# Substitutions in a nanobody against an isochorismatase-like protein

The target is an isochorismatase-like domain-containing protein from Alteromonadaceae.

Target sequence: MLTQSDTALIVIDIQGKLARLMDNSDSMISATAILTKAMQTLGIPVLFVEQLPDKLGSTVDELKPLIPAGDAFAKATFSALKTESIEQQLAAINRQQWLVCGIEAHICVYQTVMDLLASGKEVHLVTDGIASRDPLNKQLAISKMHAAGAQLTGVEMAIFELLERADTQAFKAILPLIK

Starting nanobody, numbered sequentially along the chain: QVQLVESGGGLVQAGDSLRLSCAASGRNIILVIMAWFRQAPGKEREFVAAILWNVDTTYYADSVRGRFTISKDNAKNTVNLRMNSLKSEDTAIYYCAATLGGIIEEISSEEIYNYWGQGTQVTVSS

Computed backbone of the complex, before any changes:
């Protein structure tokens, strides 16, 4: 089960025009925004990464205000963990349980998840927060990542798992985000 | 690694206001919670205030609620503590603290904070 003390979120490459081409793009972006806001309300670290932002543009406007300190971490590798500055952030965060959102499910998400699993992390794929241009590639990627040991979750499922109780200040603060 | 440097301490009279600042620096840091703690002579260090960096939610010890305001400056990567209506009981060394992630219900506990400044002295004379 996800715990507030050991959970972190990585948001992968939800950038510019490419993000708008994803199957169910608006829904995926909205779901990621809700999850990010909830994580930040709970004091859970959120790491944003971007593929070649000089060429692909920055994180979409719906998510850009949510980026911690305004800094997304740039990469040219498909796996985020193959970029030294990003790997250093994961080490500094030092958490075991990783929620994963982003695009594309079968490329950067897939390769990042496989490297997270190989490093011994517990991975929770946020299925309504990931996307591919072709939904068949998303389904293929989910099947392969799940077979490799990633767990499947959704935004609301993860939020309620982390909240545990309905009688807390945290629950009251998060409830408006998910209504 | 994160480094925290406090500034703005000094000697003031009871009833005065004072503003403390804490500058955070370090390579590729993501701060989640920043806080102020204080330690009066002969006392244990105690929680003063905290702010969640990305959502601007603030927390205060009961002893300072309504008099102190914690705030942040994203552009300067700083957190500030504005202290109004100062009392002699506010005399202490004030420490800035930060964590890359925590538990909100433990926000007043020293144990969730990974990084600490060296402190700045505030002295309130009557």
């Amino acid at each position: 089960m996800l715990t507030q003390s050991d959970t972190a979120l990585i948001v992968i490459d939800i950038q510019g025009k490419l993000a708008r081409l994803m199957d169910n793009s608006d829904s995926m972006i909205s779901a990621t925004a809700i999850l990010t806001k909830a994580m930040q309300t709970l004091g859970i670290p959120v790491l944003f990464v971007e593929q070649l932002p000089d060429k692909l543009g920055s994180t979409v406007d719906e998510l850009k205000p949510l980026i911690p300190a305004g800094d997304a971490f740039a990469k040219a590798t498909f796996s985020a963990l193959k970029t030294e500055s990003i790997e250093q952030q994961l080490a500094a965060i030092n958490r075991q349980q990783w929620l994963v959102c982003g695009i594309e499910a079968h490329i950067c998400v897939y390769q990042t998840v496989m490297d997270l699993l190989a490093s011994g992390k517990e991975v929770h794929l946020v299925t309504d927060g990931i996307a591919s241009r072709d939904p068949l590639n998303k389904q293929l990627a989910i099947s392969k990542m799940h077979a490799a040991g990633a767990q499947l979750t959704g935004v609301e499922m993860a939020i309620f798992e982390l909240l545990e109780r309905a009688d807390t200040q945290a629950f009251k603060a998060i409830l408006p985000l998910i209504k | 690694q994160v480094q925290l440097v406090e500034s703005g301490g000094g000697l003031v009279q009871a009833g005065d206001s004072l503003r403390l600042s804490c500058a955070a620096s370090g390579r590729n840091i993501i701060l989640v919670i920043m806080a102020w703690f204080r330690q009066a002579p002969g006392k244990e260090r105690e929680f003063v205030a905290a702010i969640l960096w990305n959502v601007d939610t603030t927390y205060y010890a009961d002893s300072v609620r309504g008099r102190f305001t914690i705030s942040k400056d994203n552009a300067k990567n700083t957190v500030n503590l504005r202290m109004n209506s100062l009392k002699s009981e506010d005399t202490a060394i004030y420490y800035c603290a930060a964590t890359l992630g925590g538990i909100i219900e433990e926000i007043s506990s020293e144990e969730i904070y990974n990084y600490w400044g060296q402190g700045t002295q505030v002295t309130v004379s009557s």

Every structure and outcome here is a computed prediction, untested by experiment.

Mutant 1. Would changing the binder's isoleucine 29 to glutamate, tryptophan 53 to phenylalanine, asparagine 54 to aspartate and glycine 102 to glutamine make it bind less well? Prediction: yes, far less well. The mutant cannot be placed reliably on the target. Originally, binder Asn54 rests against target Gln40 and Pro68, and binder Gly102 shares a backbone-to-backbone hydrogen bond with target Gly43. A side chain at 102 might crowd that close approach, but any of the four substitutions could contribute. The starting design remains the baseline.

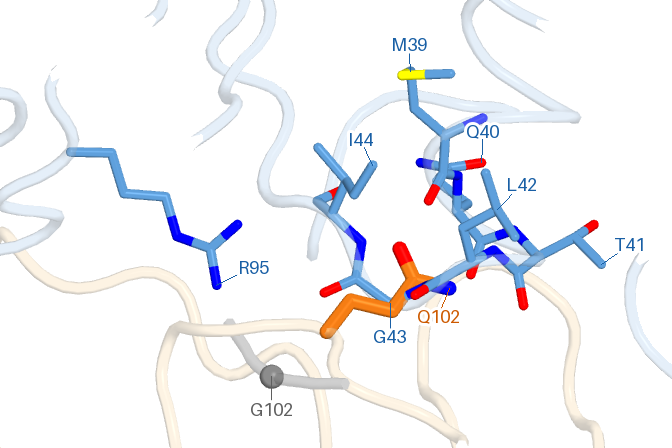
Glycine 102 to glutamine, overlaid on the starting pose near target Leu42, Gly43 and Arg95, with the old side chain gray, the new one orange and target residues blue. Each close-up shows one of several predicted models, with close polar atoms joined by dashes; the text follows the consensus of the predictions, so the two can differ.

Mutant 2. Is asparagine 28 to arginine a substitution I'd regret ordering? Prediction: no, it improves binding. In the binder's CDR1 loop, Asn28 lies against target Phe73 and hydrogen-bonds through its backbone to target Gln89. Arginine keeps both contacts, adding a salt bridge to target Asp71 and a hydrogen bond to the backbone of target Ala72. Its length and positive charge seem well matched to this acidic spot. Arg28 joins the baseline.

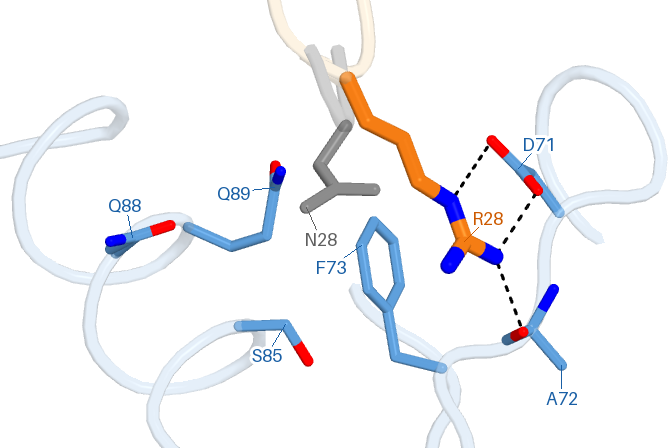
Asparagine 28 to arginine, beside target Asp71, Ala72, Phe73 and Gln89.

Mutant 3. Would arginine 28 to glycine, isoleucine 30 to leucine, glycine 102 to phenylalanine and isoleucine 103 to valine hurt the binder's grip? Prediction: yes, they weaken it greatly. Gly28 gives up the arginine's salt bridge and hydrogen bonds, while Leu30 trades target Phe73 for Ile93. Binder Gly101 also loses its hydrogen bond to target Arg95. Loosening CDR1 is a likely cause, though the substitutions' effects cannot be separated.

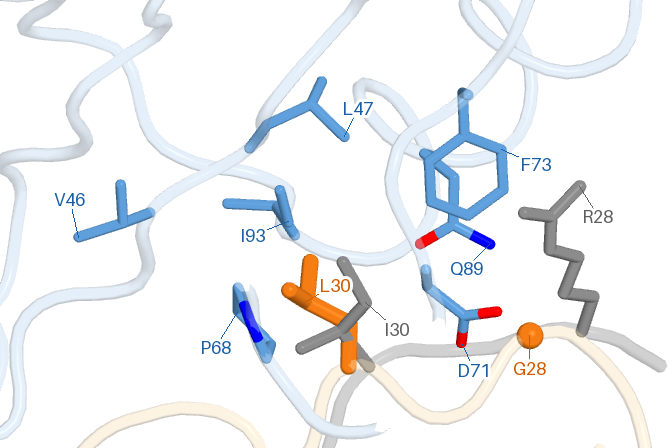
Isoleucine 30 to leucine and arginine 28 to glycine, near target Pro68, Asp71, Phe73 and Ile93.

Mutant 4. How should tryptophan 53 to leucine with isoleucine 103 to valine rank against the baseline? Prediction: far above it. Binder Trp53 only grazes target Ala69, and leucine there has no lasting contact. In CDR3, Val103 keeps the contact with target Ser5 and adds Gln4. The binder's framework residue Lys76 now meets target Ala69 and forms a salt bridge with Asp71. Smaller side chains may let the binder settle more snugly, but neither substitution can take the credit alone. Both join Arg28 in the baseline.

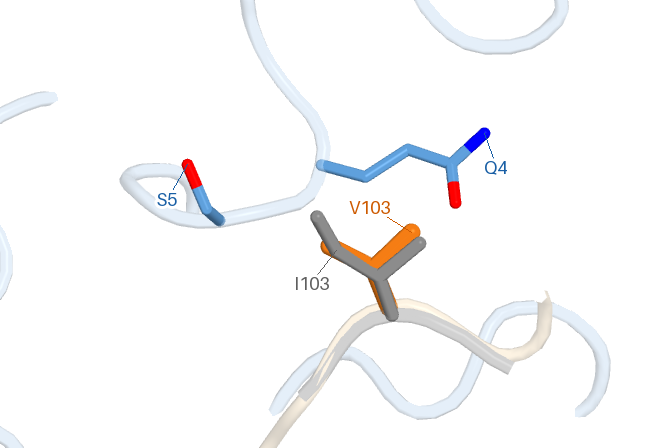
Isoleucine 103 to valine, beside target Gln4 and Ser5.

Mutant 5. Are arginine 28 to glycine, isoleucine 29 to valine, tyrosine 59 to lysine and glycine 101 to glutamine tolerated together? Prediction: no, much affinity is lost. No dependable binding arrangement emerges, so the new contacts are unknown. Plausible causes include removing the side chain that pairs Arg28 with target Asp71 and disturbing CDR3 where its backbone meets target Arg95.

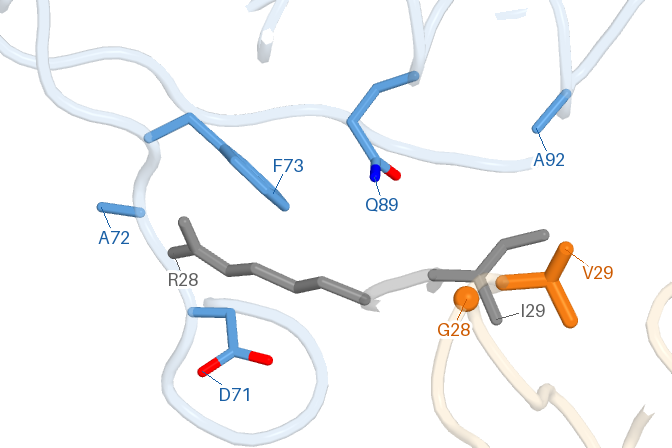
Arginine 28 to glycine and isoleucine 29 to valine, near target Asp71, Phe73 and Ala92.

Mutant 6. Would a mutant combining asparagine 54 to glutamine and isoleucine 104 to valine bind less well than the baseline? Prediction: no, about as well. In CDR2, the longer Gln54 stays against target Gln40, leaves Pro68 and hydrogen-bonds to the target backbone at Pro65 and Leu66. Binder Val104 touches target Leu42, as isoleucine does. The new hydrogen bonds may merely offset the lost packing, and the baseline stands.

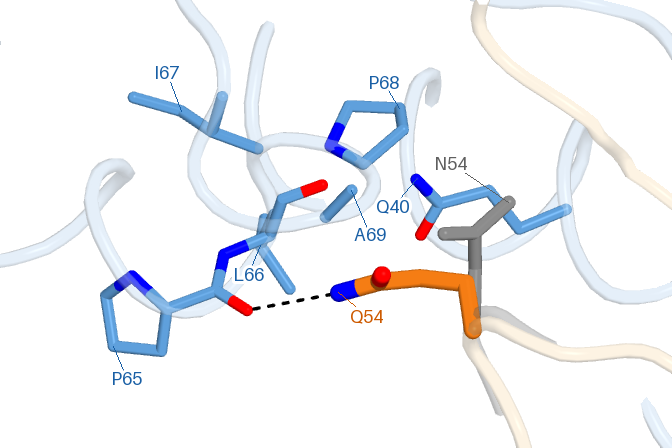
Asparagine 54 to glutamine, beside target Gln40, Pro65, Leu66 and Pro68.

Mutant 7. Would I regret ordering arginine 28 to leucine, valine 32 to threonine, leucine 52 to phenylalanine and leucine 100 to tyrosine? Prediction: probably, as binding gets much worse. Of the arginine's contacts, Leu28 retains only the backbone bond to target Gln89. Binder Ile30 leaves target Phe73, and binder Lys76 leaves target Asp71. Thr32 gains a hydrogen bond to target Gly43 and Phe52 settles against the same residue, but these gains apparently cannot make up for losses that include both salt bridges.

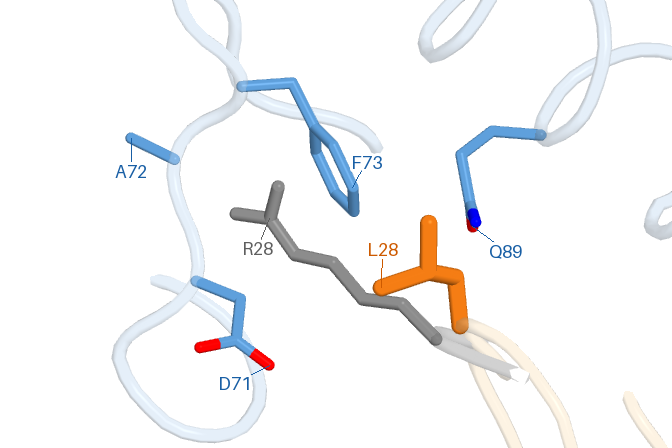
Arginine 28 to leucine, beside target Asp71, Phe73 and Gln89.

Mutant 8. Would asparagine 54 to glutamine alone hurt the binder's grip? Prediction: no, binding should hold steady. Gln54 again keeps target Gln40 and gives up Pro68, this time hydrogen-bonding only to the backbone of Pro65. Surface hydrogen bonds compete with water, which may explain the even trade. The baseline keeps asparagine.

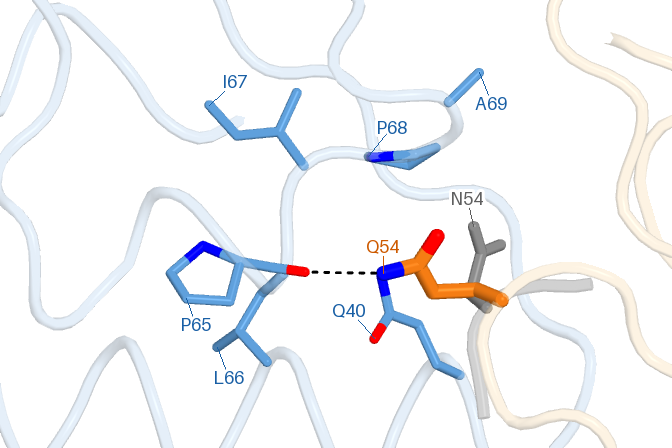
Asparagine 54 to glutamine, near target Gln40, Pro65 and Pro68.

Mutant 9. Where should isoleucine 104 to valine alone rank against the baseline? Prediction: level with it. Both branched, nonpolar side chains sit against target Leu42, so isoleucine's extra carbon appears to contribute little. The baseline is unchanged.

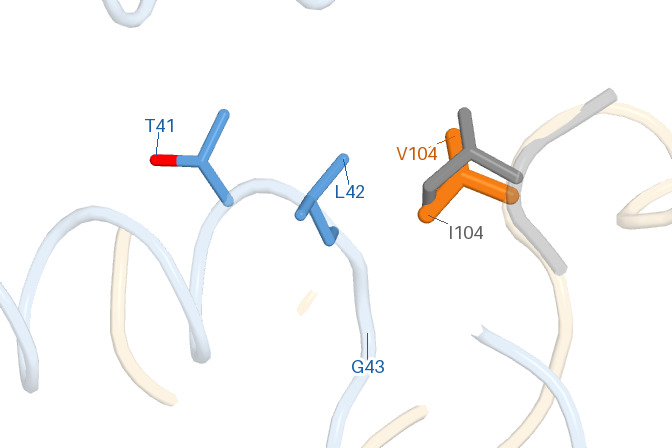
Isoleucine 104 to valine, beside target Thr41, Leu42 and Gly43.

Mutant 10. Is glycine 101 to glutamine tolerated without loss of affinity? Prediction: no, affinity falls sharply. Gln101 preserves the backbone bond to target Arg95 and adds hydrogen bonds to the target backbone at Ala92 and Ile93. Its neighbors lose out, however: binder Gly102 no longer bonds to target Gly43, and binder Val103 leaves target Gln4. Fitting in a side chain seems to shift CDR3 at a cost the added bonds do not repay.

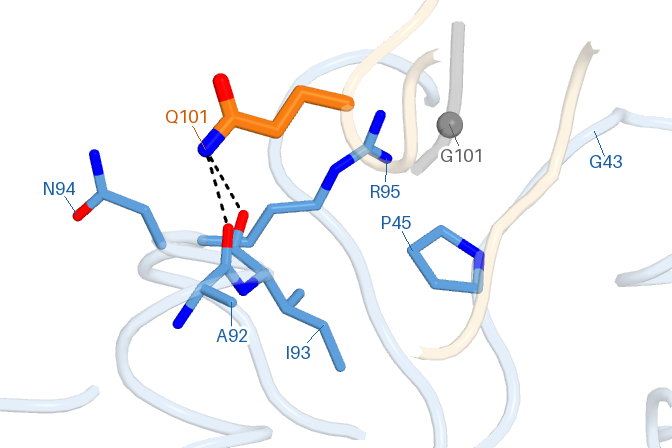
Glycine 101 to glutamine, among target Gly43, Ala92, Ile93 and Arg95.

Mutant 11. Would the binder hold on less well with arginine 28 to lysine and isoleucine 29 to asparagine? Prediction: yes, less well. Lys28 still touches target Asp71 and Phe73 but lacks the salt bridge and the backbone bond to Gln89. Polar Asn29 loses isoleucine's contact with target Ala92, and binder Lys76 disengages too. Arginine's broad, forked tip may matter beyond its charge, although the substitution at 29 could equally be responsible.

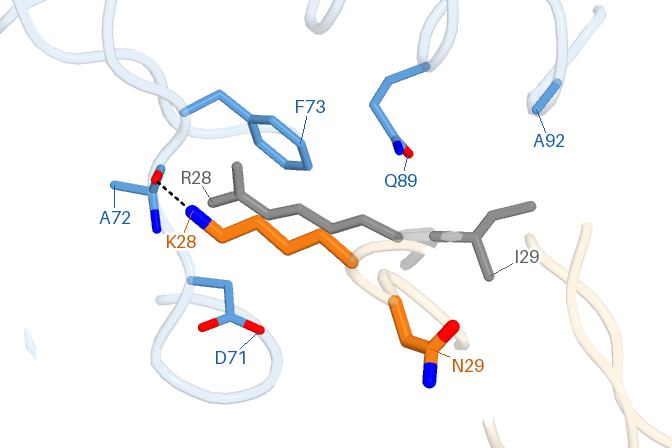
Arginine 28 to lysine and isoleucine 29 to asparagine, near target Asp71, Phe73 and Ala92.

Mutant 12. Is isoleucine 30 to arginine an order I'd regret? Prediction: probably, since binding gets worse. Binder Ile30 lies against the nonpolar rings of target Pro68 and Phe73. Arginine keeps those contacts and adds a salt bridge and hydrogen bond to target Asp71, but binder Lys76 loses its hold on that residue and on target Ala69. The new charge may simply displace an existing partner while suiting the nonpolar patch less well.

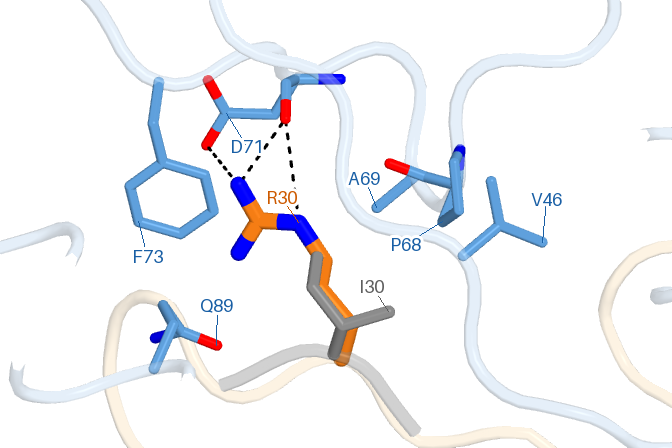
Isoleucine 30 to arginine, beside target Pro68, Asp71 and Phe73.

Mutant 13. Would glycine 101 to leucine hurt the binder's grip? Prediction: yes, it weakens binding severely. Leu101 only brushes target Arg95, losing glycine's backbone hydrogen bond, and the salt bridge from binder Lys76 to target Asp71 disappears. With polar glutamine and nonpolar leucine both faring badly, the position probably depends on glycine's small size or backbone flexibility.

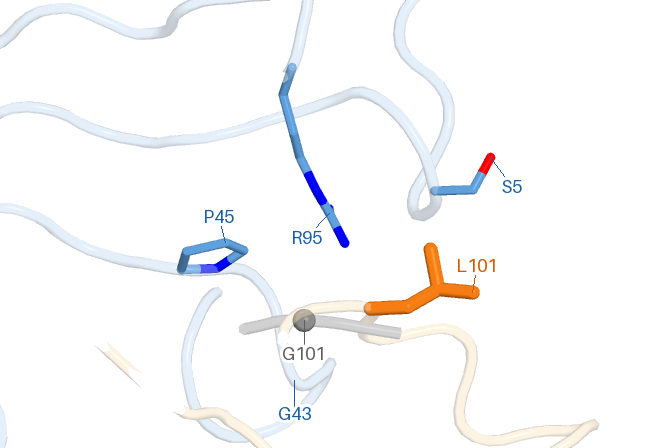
Glycine 101 to leucine, near target Gly43, Pro45 and Arg95.

Mutant 14. How should isoleucine 30 to phenylalanine rank against the baseline? Prediction: below it. The ring keeps contact with target Pro68 and Phe73 and also reaches Asp71, but binder Arg28 loses its backbone bond to target Gln89. As with arginine here, a larger side chain seems to gain contacts at a neighbor's expense.

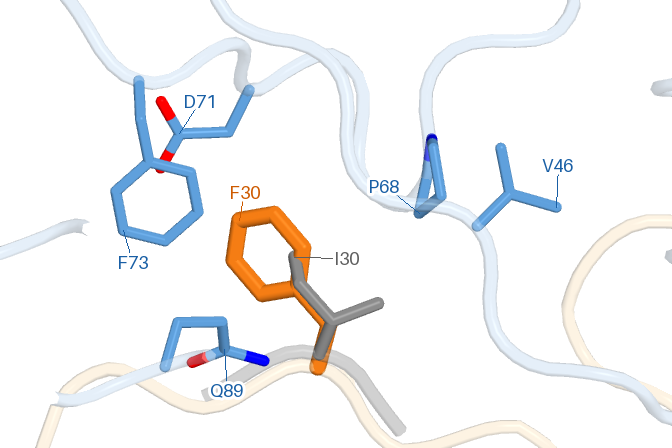
Isoleucine 30 to phenylalanine, near target Pro68, Asp71, Phe73 and Gln89.

Mutant 15. Does the binder tolerate arginine 28 to glutamate, asparagine 54 to histidine, glycine 101 to leucine and isoleucine 104 to valine? Prediction: no, the loss of affinity is large. The modelled complex is too uncertain to read contacts from. Leu101 is already very damaging alone, and Glu28 would put a negative charge beside target Asp71, likely replacing attraction with repulsion.

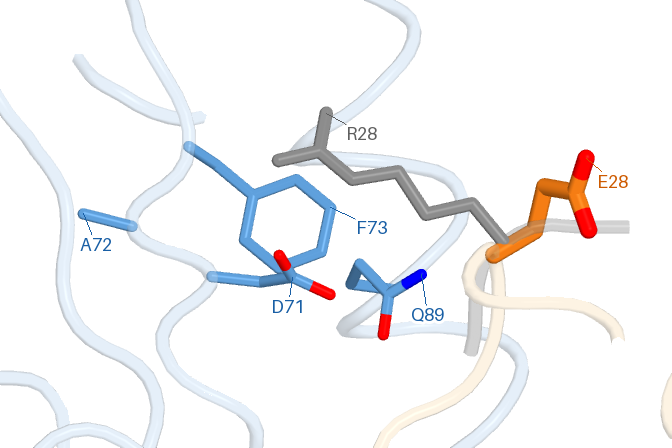
Arginine 28 to glutamate, beside target Asp71, Ala72 and Phe73.

Mutant 16. Would the glycine 101 to aspartate mutant bind less well than the baseline? Prediction: yes, less well. Asp101 replaces the backbone bond to target Arg95 with a salt bridge, while binder Val103 slips off target Gln4. The complementary charge may explain why the penalty is milder than for glutamine or leucine, but glycine still comes out ahead and stays.

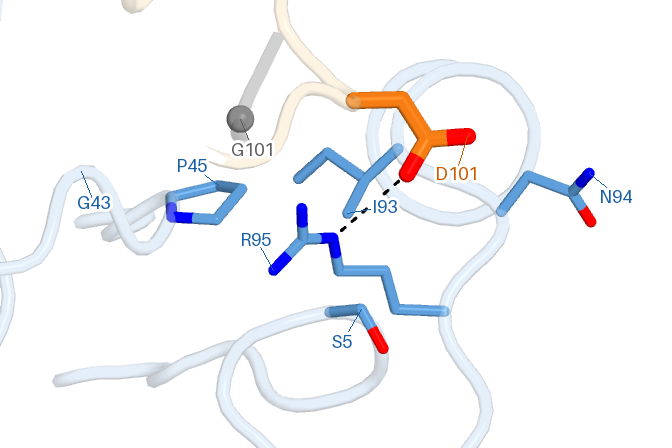
Glycine 101 to aspartate, near target Gly43, Pro45 and Arg95.

Mutant 17. Would I regret ordering leucine 31 to isoleucine, asparagine 54 to glutamine, isoleucine 104 to phenylalanine and serine 108 to glycine? Prediction: no, binding improves. Where Ile104 meets only target Leu42, Phe104 also covers target Gln169, Ala170 and Ala173, and its backbone bonds to Gln4. Binder Gln54 again bonds to target Pro65 and Leu66, and binder Gly102 gains a bond to target Arg95. Binder positions 31 and 108 make no persistent contact before or after. The ring's wider reach is a plausible explanation, given that Gln54 alone is neutral, but no mutant isolates it. All four substitutions are kept.

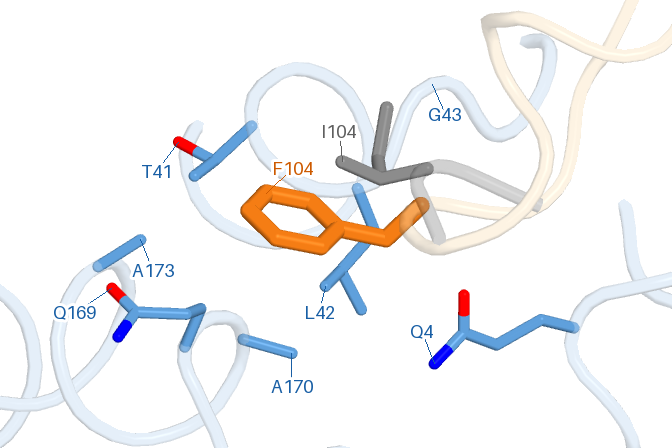
Isoleucine 104 to phenylalanine, among target Gln4, Leu42, Gln169, Ala170 and Ala173.

Mutant 17 is the best design overall, with a confidently modelled interface and far better predicted binding than the start. It carries Arg28, Ile31, Leu53, Gln54, Val103, Phe104 and Gly108.

Final sequence: QVQLVESGGGLVQAGDSLRLSCAASGRRIIIVIMAWFRQAPGKEREFVAAILLQVDTTYYADSVRGRFTISKDNAKNTVNLRMNSLKSEDTAIYYCAATLGGVFEEIGSEEIYNYWGQGTQVTVSS

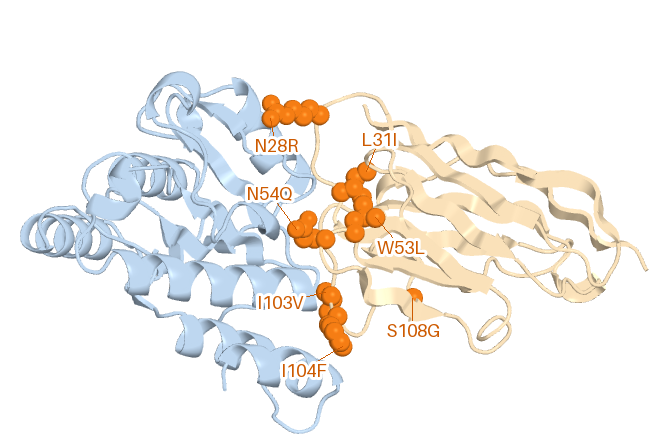
The whole final complex, with the target pale blue, the binder pale orange and the side chains that differ from the start as orange spheres.

Against this target, the predictions favor arginine at binder position 28, sharing target Asp71 with the binder's Lys76, and a compact, nonpolar isoleucine at 30 against target Pro68 and Phe73. In CDR3 they favor glycine at 101, and the best design also keeps Gly102, their backbones bonding to target Arg95 and Gly43. Leu53 with Val103 is favored as a pair, and an aromatic ring at 104 as part of the last combination. Either asparagine or glutamine serves at 54. Binder Val32, Val55 and Leu100 supply further packing, though none is varied alone.

The predictions argue against removing or reversing the charge at binder position 28, enlarging residue 30 or adding a side chain at 101. At the latter two positions, new contacts tend to come at the cost of ones the binder already has.